# Tuning a nanobody against ribosomal protein bL21

The target is bacterial large ribosomal subunit protein bL21: MKAIIGISGRQFHVQDGDIIEIFRVNHKKGEQFSIQDISAIEKDGVLIVDKASLKNYSVLVEVVDEKKGEKIHVFKKKKKTGYHRKIGHRDYISVIKIIGIQTTDATS

The starting binder is a 114-residue nanobody: QVQLQESGGGLVQAGGSLRLSCAASGSGSSINAMGWYRQAPGKQREFVAISSKIPPVNAGSVKGRFTISRDNAKNTVYLQMNSLEPEDTAVYYCNVVGRASEYWGQGTQVTVSA

Computed backbone of the complex, before any changes:
Amino acid sequence: MKAIIGISGRQFHVQDGDIIEIFRVNHKKGEQFSIQDISAIEKDGVLIVDKASLKNYSVLVEVVDEKKGEKIHVFKKKKKTGYHRKIGHRDYISVIKIIGIQTTDATS
Amino acid sequence: QVQLQESGGGLVQAGGSLRLSCAASGSGSSINAMGWYRQAPGKQREFVAISSKIPPVNAGSVKGRFTISRDNAKNTVYLQMNSLEPEDTAVYYCNVVGRASEYWGQGTQVTVSA
């Protein structure tokens, strides 16, 4: 079973056991949480995109590590004044393990 | 479902090396990822390394010292631990991610003496 999930305005095509890197989330290293923002589920070769069916799914994930992002934006910011006053520099990356695509119907 | 057998733990002096093994067995489960976590006394269980897709991913705290490898034909994952430090002392757990499920071994003790 595979899913297309949305996190921080980006989409990821994932399955159980995948590792993805995203900008830091508001979850601690070692913390598990569920992703409800699902655009599609692929189950046994069948694509599920119906919103009523998709709300029965969630993707359980774990933050397994955190690391620093690339420094390229910091260098360019020094040359441009006034682009953003509230600089959301995304120095930090959350490393996410996909534990499982879960359903509310546990009989499956 | 999936049964996990860890081995390779023990007592070693600081600077030494150990190699952990974990064999997965059981009926019917697809295994997508195999990896290692550890739990030191008084701490929460923490991620060490996982092999799912190439390349493997290691926690920053062990990067450069630990190497994970996997023999898919035997459903076995290995953790080569080099340059061990007393802070690496913990129970090491095998972790397997299969079809919508996560499985854990019983743990193997690693003790690093100063």

The site is mostly strands, mixing the target's nonpolar Ile19, Val64 and Ile99 with its charged Asp18, Glu62 and Lys97, while a target loop supplies Asp16. Numbering is sequential along each chain, not an antibody scheme, and residues belong to the binder unless marked as the target's.

All structures and binding effects here are computed, with nothing measured in a laboratory. Each mutant is compared with its parent, the best design so far, and its mutations are kept only if it ranks better.

## CDR3 and the neighboring loops

Problem: What follows from Lys53 to Arg, Ser101 to Trp and Glu102 to Met? Lys53 has no steady partner and Ser101 grazes target Ile99. Glu102 rests on that isoleucine and forms a salt bridge with target Lys97, close to the like-charged target Glu62.

Solution: The mutant ranks far worse, with no reliable binding pose predicted. Losing the salt bridge may contribute, but the mutations cannot be separated.

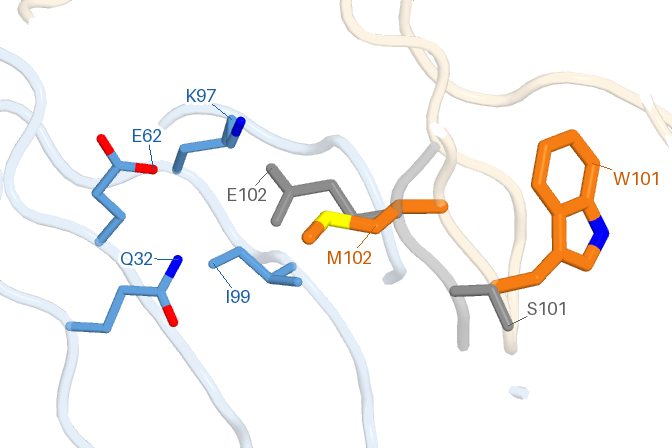
Glu102 to Met and Ser101 to Trp overlaid on the parent's pose, with old side chains gray, new ones orange and target Gln32, Glu62, Lys97 and Ile99 blue. Dashes in these pictures mark polar contacts in a single prediction; only those that persist from model to model count as bonds in the text.

Problem: How do Ser52 to Thr, Val57 to Ile and Ala100 to Asn fare? Ser52 brushes target Gly17, Val57 lies against target Ile19, and Ala100's backbone hydrogen-bonds to target Asp16 and Gln102.

Solution: They come out far behind in the prediction, without a dependable pose. Each adds bulk, so crowding is possible.

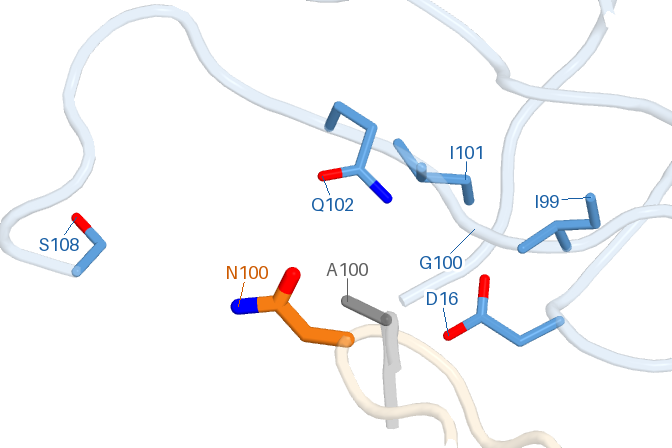
Ala100 to Asn overlaid on the parent's pose near target Asp16 and Gln102.

Problem: What if Glu102 to Tyr alone replaces the acid paired with target Lys97?

Solution: It ranks far worse and cannot be placed confidently. Tyrosine offers nonpolar surface and a hydroxyl, but probably cannot stand in for the charge.

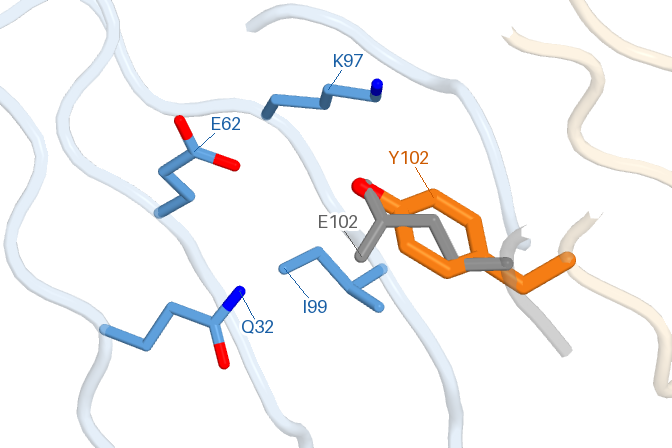
Glu102 to Tyr beside target Glu62, Lys97 and Ile99.

Problem: Asn95 hydrogen-bonds to target Lys97, while Gly98 skims target Asp16 and Ala100's backbone bonds to it. What do Asn95 to Tyr, Gly98 to Leu and Ala100 to Leu do?

Solution: The mutant falls far behind, its predicted pose uncertain. Three larger side chains may distort CDR3.

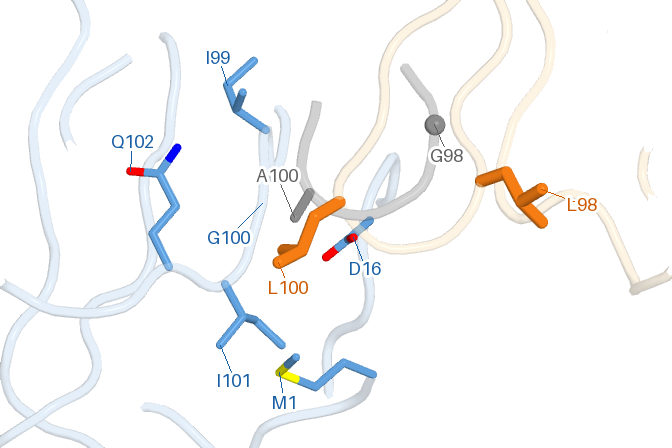
Ala100 to Leu and Gly98 to Leu near target Asp16 and Ile99.

Problem: Arg99 makes only glancing contact with target Asp16. Does reversing its charge, Arg99 to Glu, matter?

Solution: The ranking hardly moves, so the parent stays. Glu99 bonds to target Asp16 through its backbone, while Val97 loses contact with target Lys97; these may offset each other.

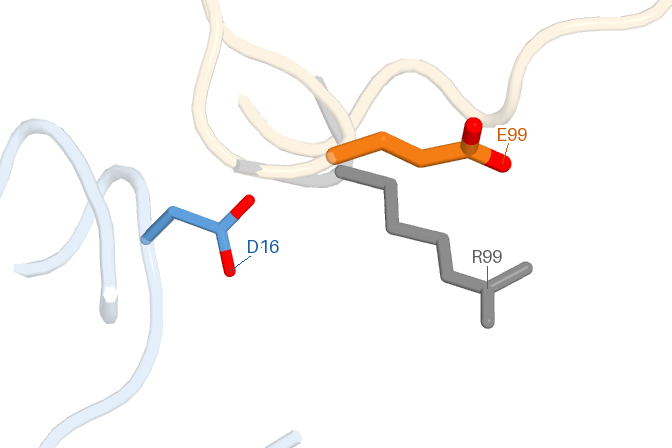
Arg99 to Glu beside target Asp16.

Problem: Ala33 sits against target Gly17, while Ser52 and Gly98 lightly touch target Gly17 and Asp16, respectively. What comes of Ala33 to Gly, Ser52 to Leu and Gly98 to Leu?

Solution: This combination ranks far worse, with no trustworthy pose. The missing methyl or either bulky leucine could spoil the fit.

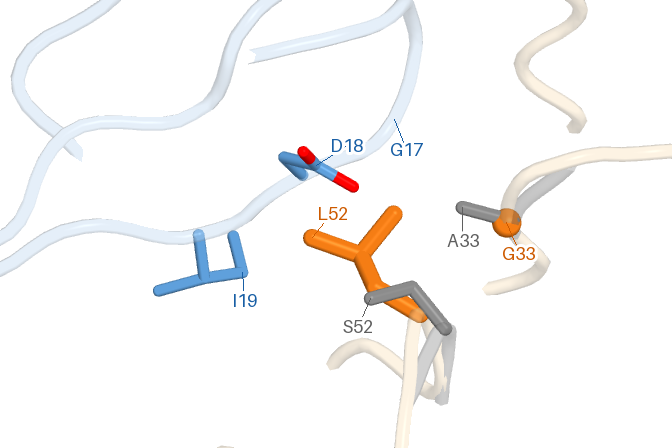
Ser52 to Leu and Ala33 to Gly overlaid on the parent's pose near target Gly17, Asp18 and Ile19.

Problem: Asn32 lies against target Asp16 and hydrogen-bonds to its backbone, Arg99 grazes that aspartate, and Glu102 pairs with target Lys97. How about Asn32 to Phe, Arg99 to Ser and Glu102 to Asp?

Solution: The prediction puts them far behind and settles on no pose. Phenylalanine lacks asparagine's hydrogen-bonding group, and the shorter acid may not reach the lysine.

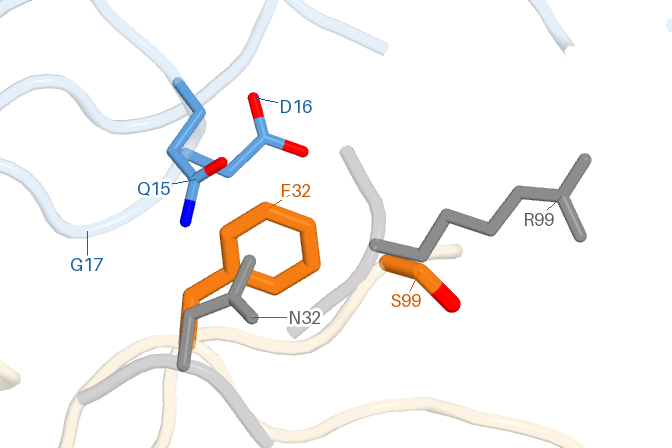
Asn32 to Phe and Arg99 to Ser overlaid on the parent's pose near target Gln15, Asp16 and Gly17.

Problem: Asn32 and Arg99 meet target Asp16, and Asn95 bonds to target Lys97. What happens with Asn32 to Tyr, Asn95 to Trp and Arg99 to Tyr?

Solution: The mutant ranks far worse and has no reliable placement. Large rings may fit poorly where compact amides make hydrogen bonds.

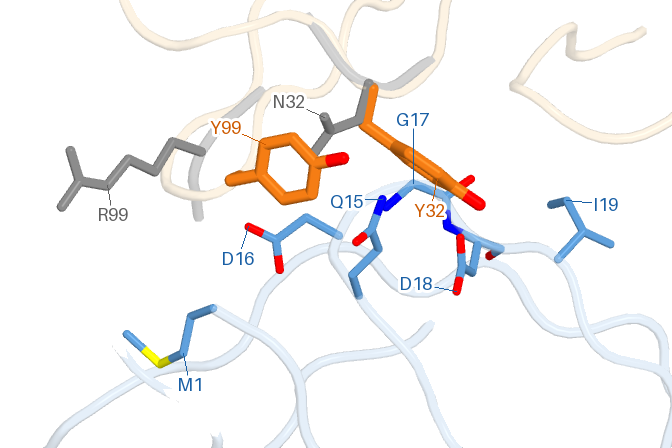
Asn32 to Tyr and Arg99 to Tyr overlaid on the parent's pose around target Asp16.

## CDR2 and the target stretch from Asp16 to Glu21

Problem: Pro55 has no lasting contact with the target. What does Pro55 to Arg do?

Solution: It comes out ahead in the prediction and becomes the parent. Arg55 only brushes target Ile19 and Glu21, too little to explain the gain. Removing proline's backbone constraint may help CDR2 settle.

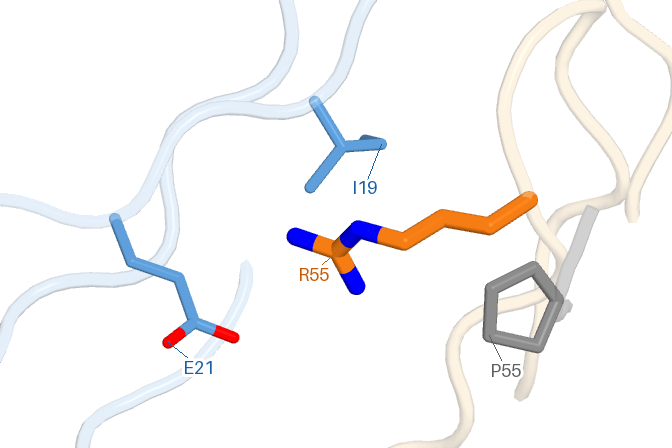
Pro55 to Arg beside target Ile19 and Glu21.

Problem: Asn32 bonds to target Asp16, Gly98 skims target Asp16 and Ile99, and Glu102 pairs with target Lys97. Where do Asn32 to Tyr, Gly98 to Met and Glu102 to Met land?

Solution: They land far behind the new parent, with no convincing predicted pose. Lost polar contacts or added bulk could be responsible.

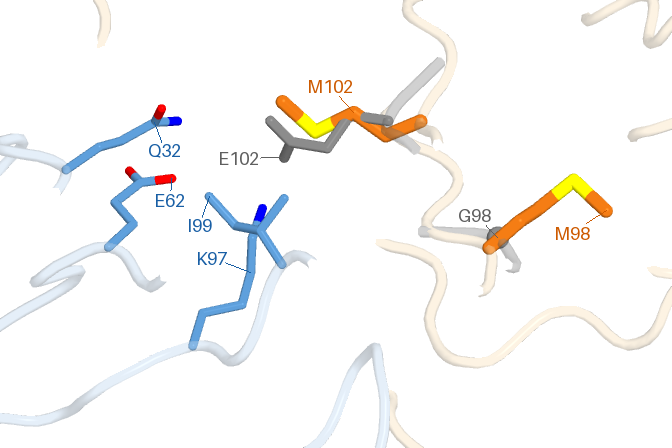
Glu102 to Met and Gly98 to Met overlaid on the parent's pose near target Lys97 and Ile99.

Problem: In this parent, Ile54 leans on target Asp18. What is the effect of Ile54 to Lys?

Solution: The mutant ranks about level and is not kept. Lys54 forms a salt bridge with target Asp18, but Val97 loses its packing against target Ile99, perhaps cancelling the benefit.

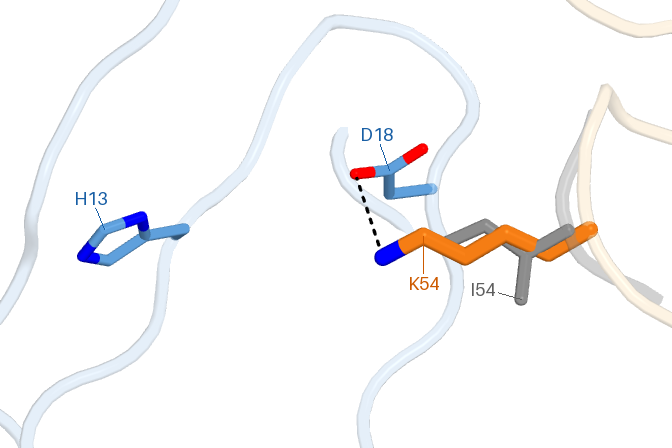
Ile54 to Lys beside target His13 and Asp18.

Problem: Ala33 rests its small side chain on target Gly17. How does Ala33 to Gln compare?

Solution: It ranks far worse, and the pose becomes uncertain. Glycine lets a partner approach its backbone closely, which probably leaves no room for glutamine.

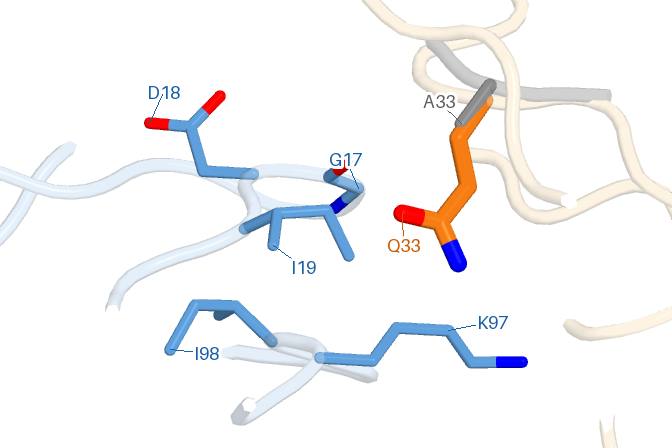
Ala33 to Gln overlaid on the parent's pose near target Gly17, Ile19 and Lys97.

Problem: Arg99 still grazes target Asp16. What does Arg99 to Glu do with Arg55 present?

Solution: The prediction is essentially a tie, and the parent stays. The backbone bond to target Asp16 appears again, apparently adding little by itself.

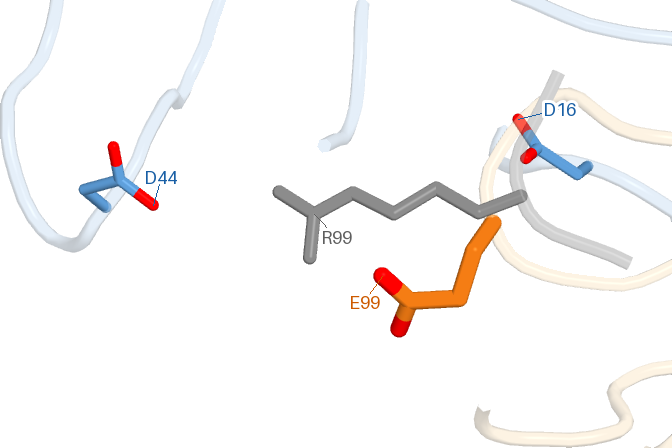
Arg99 to Glu with target Asp16 and Asp44.

Problem: Asn32 and Ala33 contact target Asp16 and Gly17, and Asn58 just reaches target Asp65. What follows from Asn32 to Asp, Ala33 to Thr and Asn58 to Thr?

Solution: The mutant ranks far worse, lacking a dependable pose. Asp32 may repel target Asp16, or branched Thr33 may crowd target Gly17.

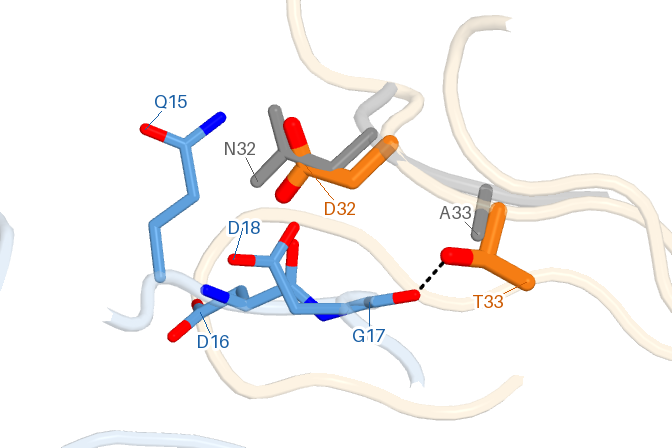
Asn32 to Asp and Ala33 to Thr near target Asp16 and Gly17.

Problem: Asn32 bonds to target Asp16, while Ser52 and Ala59 brush target Gly17 and Asp65, respectively. How do Asn32 to Tyr, Ser52 to Arg and Ala59 to Val fare?

Solution: They come out far behind, with no secure predicted placement. Asn32's hydrogen bond may matter, though that residue has only been changed alongside others.

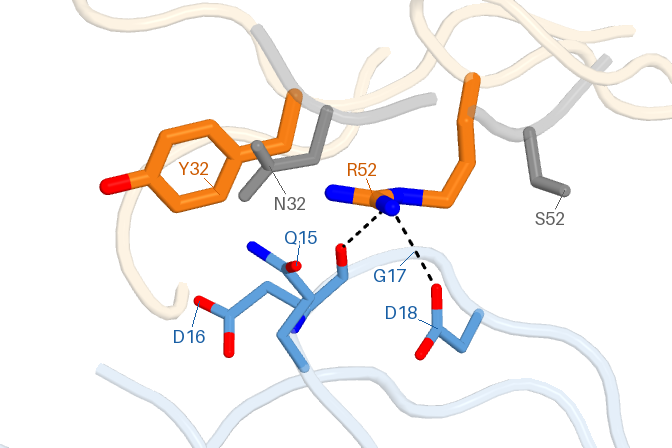
Ser52 to Arg and Asn32 to Tyr near target Asp16, Gly17 and Asp18.

## The target strand around Ile99 and the interface rim

Problem: Asn95 bonds to target Lys97, Val97 nestles among target Asp16, Gly17, Lys97 and Ile99, and Ser101 grazes that isoleucine. What about Asn95 to Gln, Val97 to Ile and Ser101 to Asp?

Solution: The mutant ranks far worse and cannot be positioned reliably. A snug patch may reject even one extra carbon, although the new charge could also be responsible.

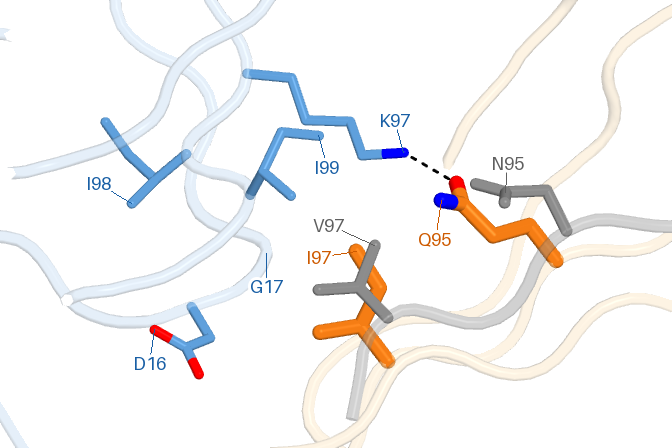
Val97 to Ile and Asn95 to Gln near target Gly17, Lys97 and Ile99.

Problem: Arg55 lightly touches target Ile19 and Glu21. What does Arg55 to Tyr change?

Solution: The ranking is about the same, so Arg55 stays. Tyr55 finds no steady partner, while Arg99 gains a backbone bond to target Asp16. This suggests that the earlier gain owes more to losing proline than to adding charge.

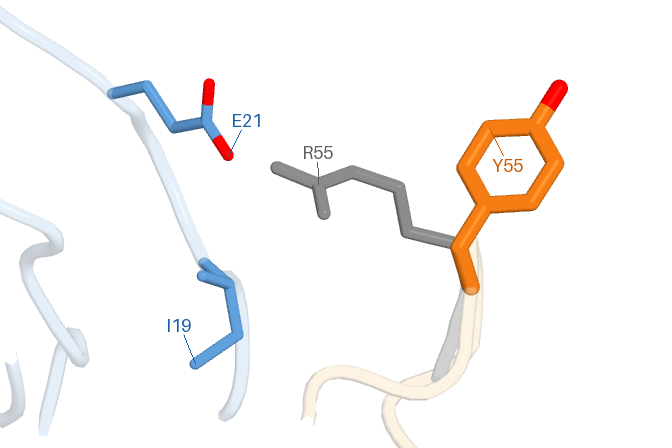
Arg55 to Tyr with target Ile19 and Glu21.

Problem: Glu102 touches target Ile99 and pairs with target Lys97, near the acidic target Glu62. How does Glu102 to Met fare alone?

Solution: It falls far behind in the prediction, with no credible pose. As with tyrosine, losing the salt bridge seems to outweigh any relief from repulsion.

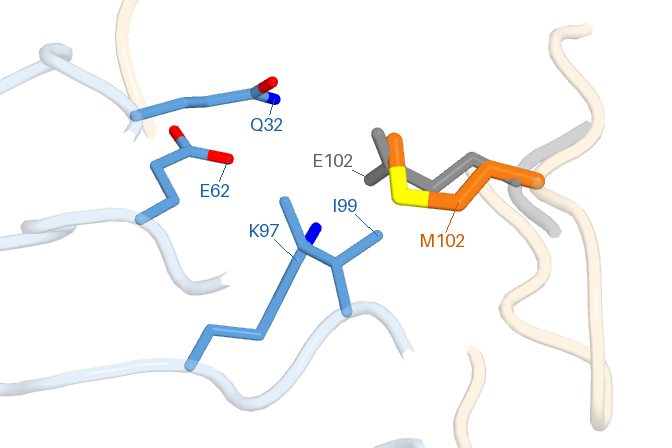
Glu102 to Met overlaid on the parent's pose near target Glu62, Lys97 and Ile99.

Problem: Ile54 rests on target Asp18, while Arg99 skims target Asp16 and Ala100's backbone bonds to it. What do Ile54 to Lys, Arg99 to Glu and Ala100 to Ser do together?

Solution: The mutant ranks better, and all three mutations are kept. Lys54 both packs against target Asp18 and forms a salt bridge with it. The backbones of Glu99 and Ser100 bond to target Asp16. Ser100 also touches target Gly100 and hydrogen-bonds to the backbone of target Ile101, while Val97 loses contact with target Lys97. Since Lys54 and Glu99 are each neutral alone, serine's small hydroxyl is a plausible contributor, but the gain may need the combination.

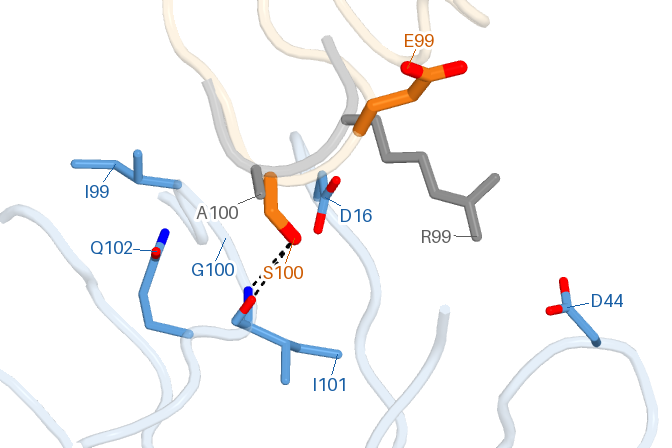
Ala100 to Ser and Arg99 to Glu near target Asp16, Gly100 and Ile101.

## The whole interface

The best design carries Pro55 to Arg, Ile54 to Lys, Arg99 to Glu and Ala100 to Ser: QVQLQESGGGLVQAGGSLRLSCAASGSGSSINAMGWYRQAPGKQREFVAISSKKRPVNAGSVKGRFTISRDNAKNTVYLQMNSLEPEDTAVYYCNVVGESSEYWGQGTQVTVSA

It ranks far better than the start, and its interface is predicted with moderate confidence.

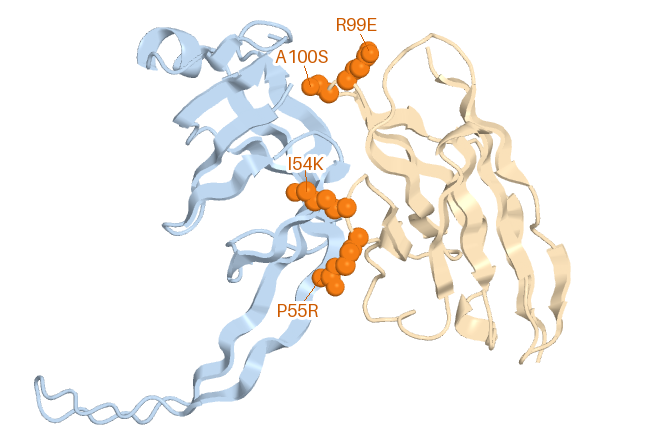
The final complex, with the target pale blue, the binder pale orange and the mutated side chains as orange spheres.

The predictions favor a close fit built from compact side chains and well-placed charges. Single mutations support keeping glutamate at 102, opposite target Lys97, and small alanine at 33, against target Gly17. Combined mutations suggest, less firmly, keeping the hydrogen-bonding Asn32 and Asn95 and the nonpolar Val57 and Val97.

Other contacts persist untested: Tyr37 bonds to target Glu62 and Lys97, Phe47 covers target Val64, Ile50 meets target Ile19 and Lys97, and Gly60's backbone bonds to target Asp65.

At the rim, the predictions favor arginine or tyrosine over proline at 55, and Lys54, Glu99 and Ser100 as a set. They disfavor swapping Glu102 for a large neutral residue, or loading bulky side chains around target Asp16, Gly17 and Lys97.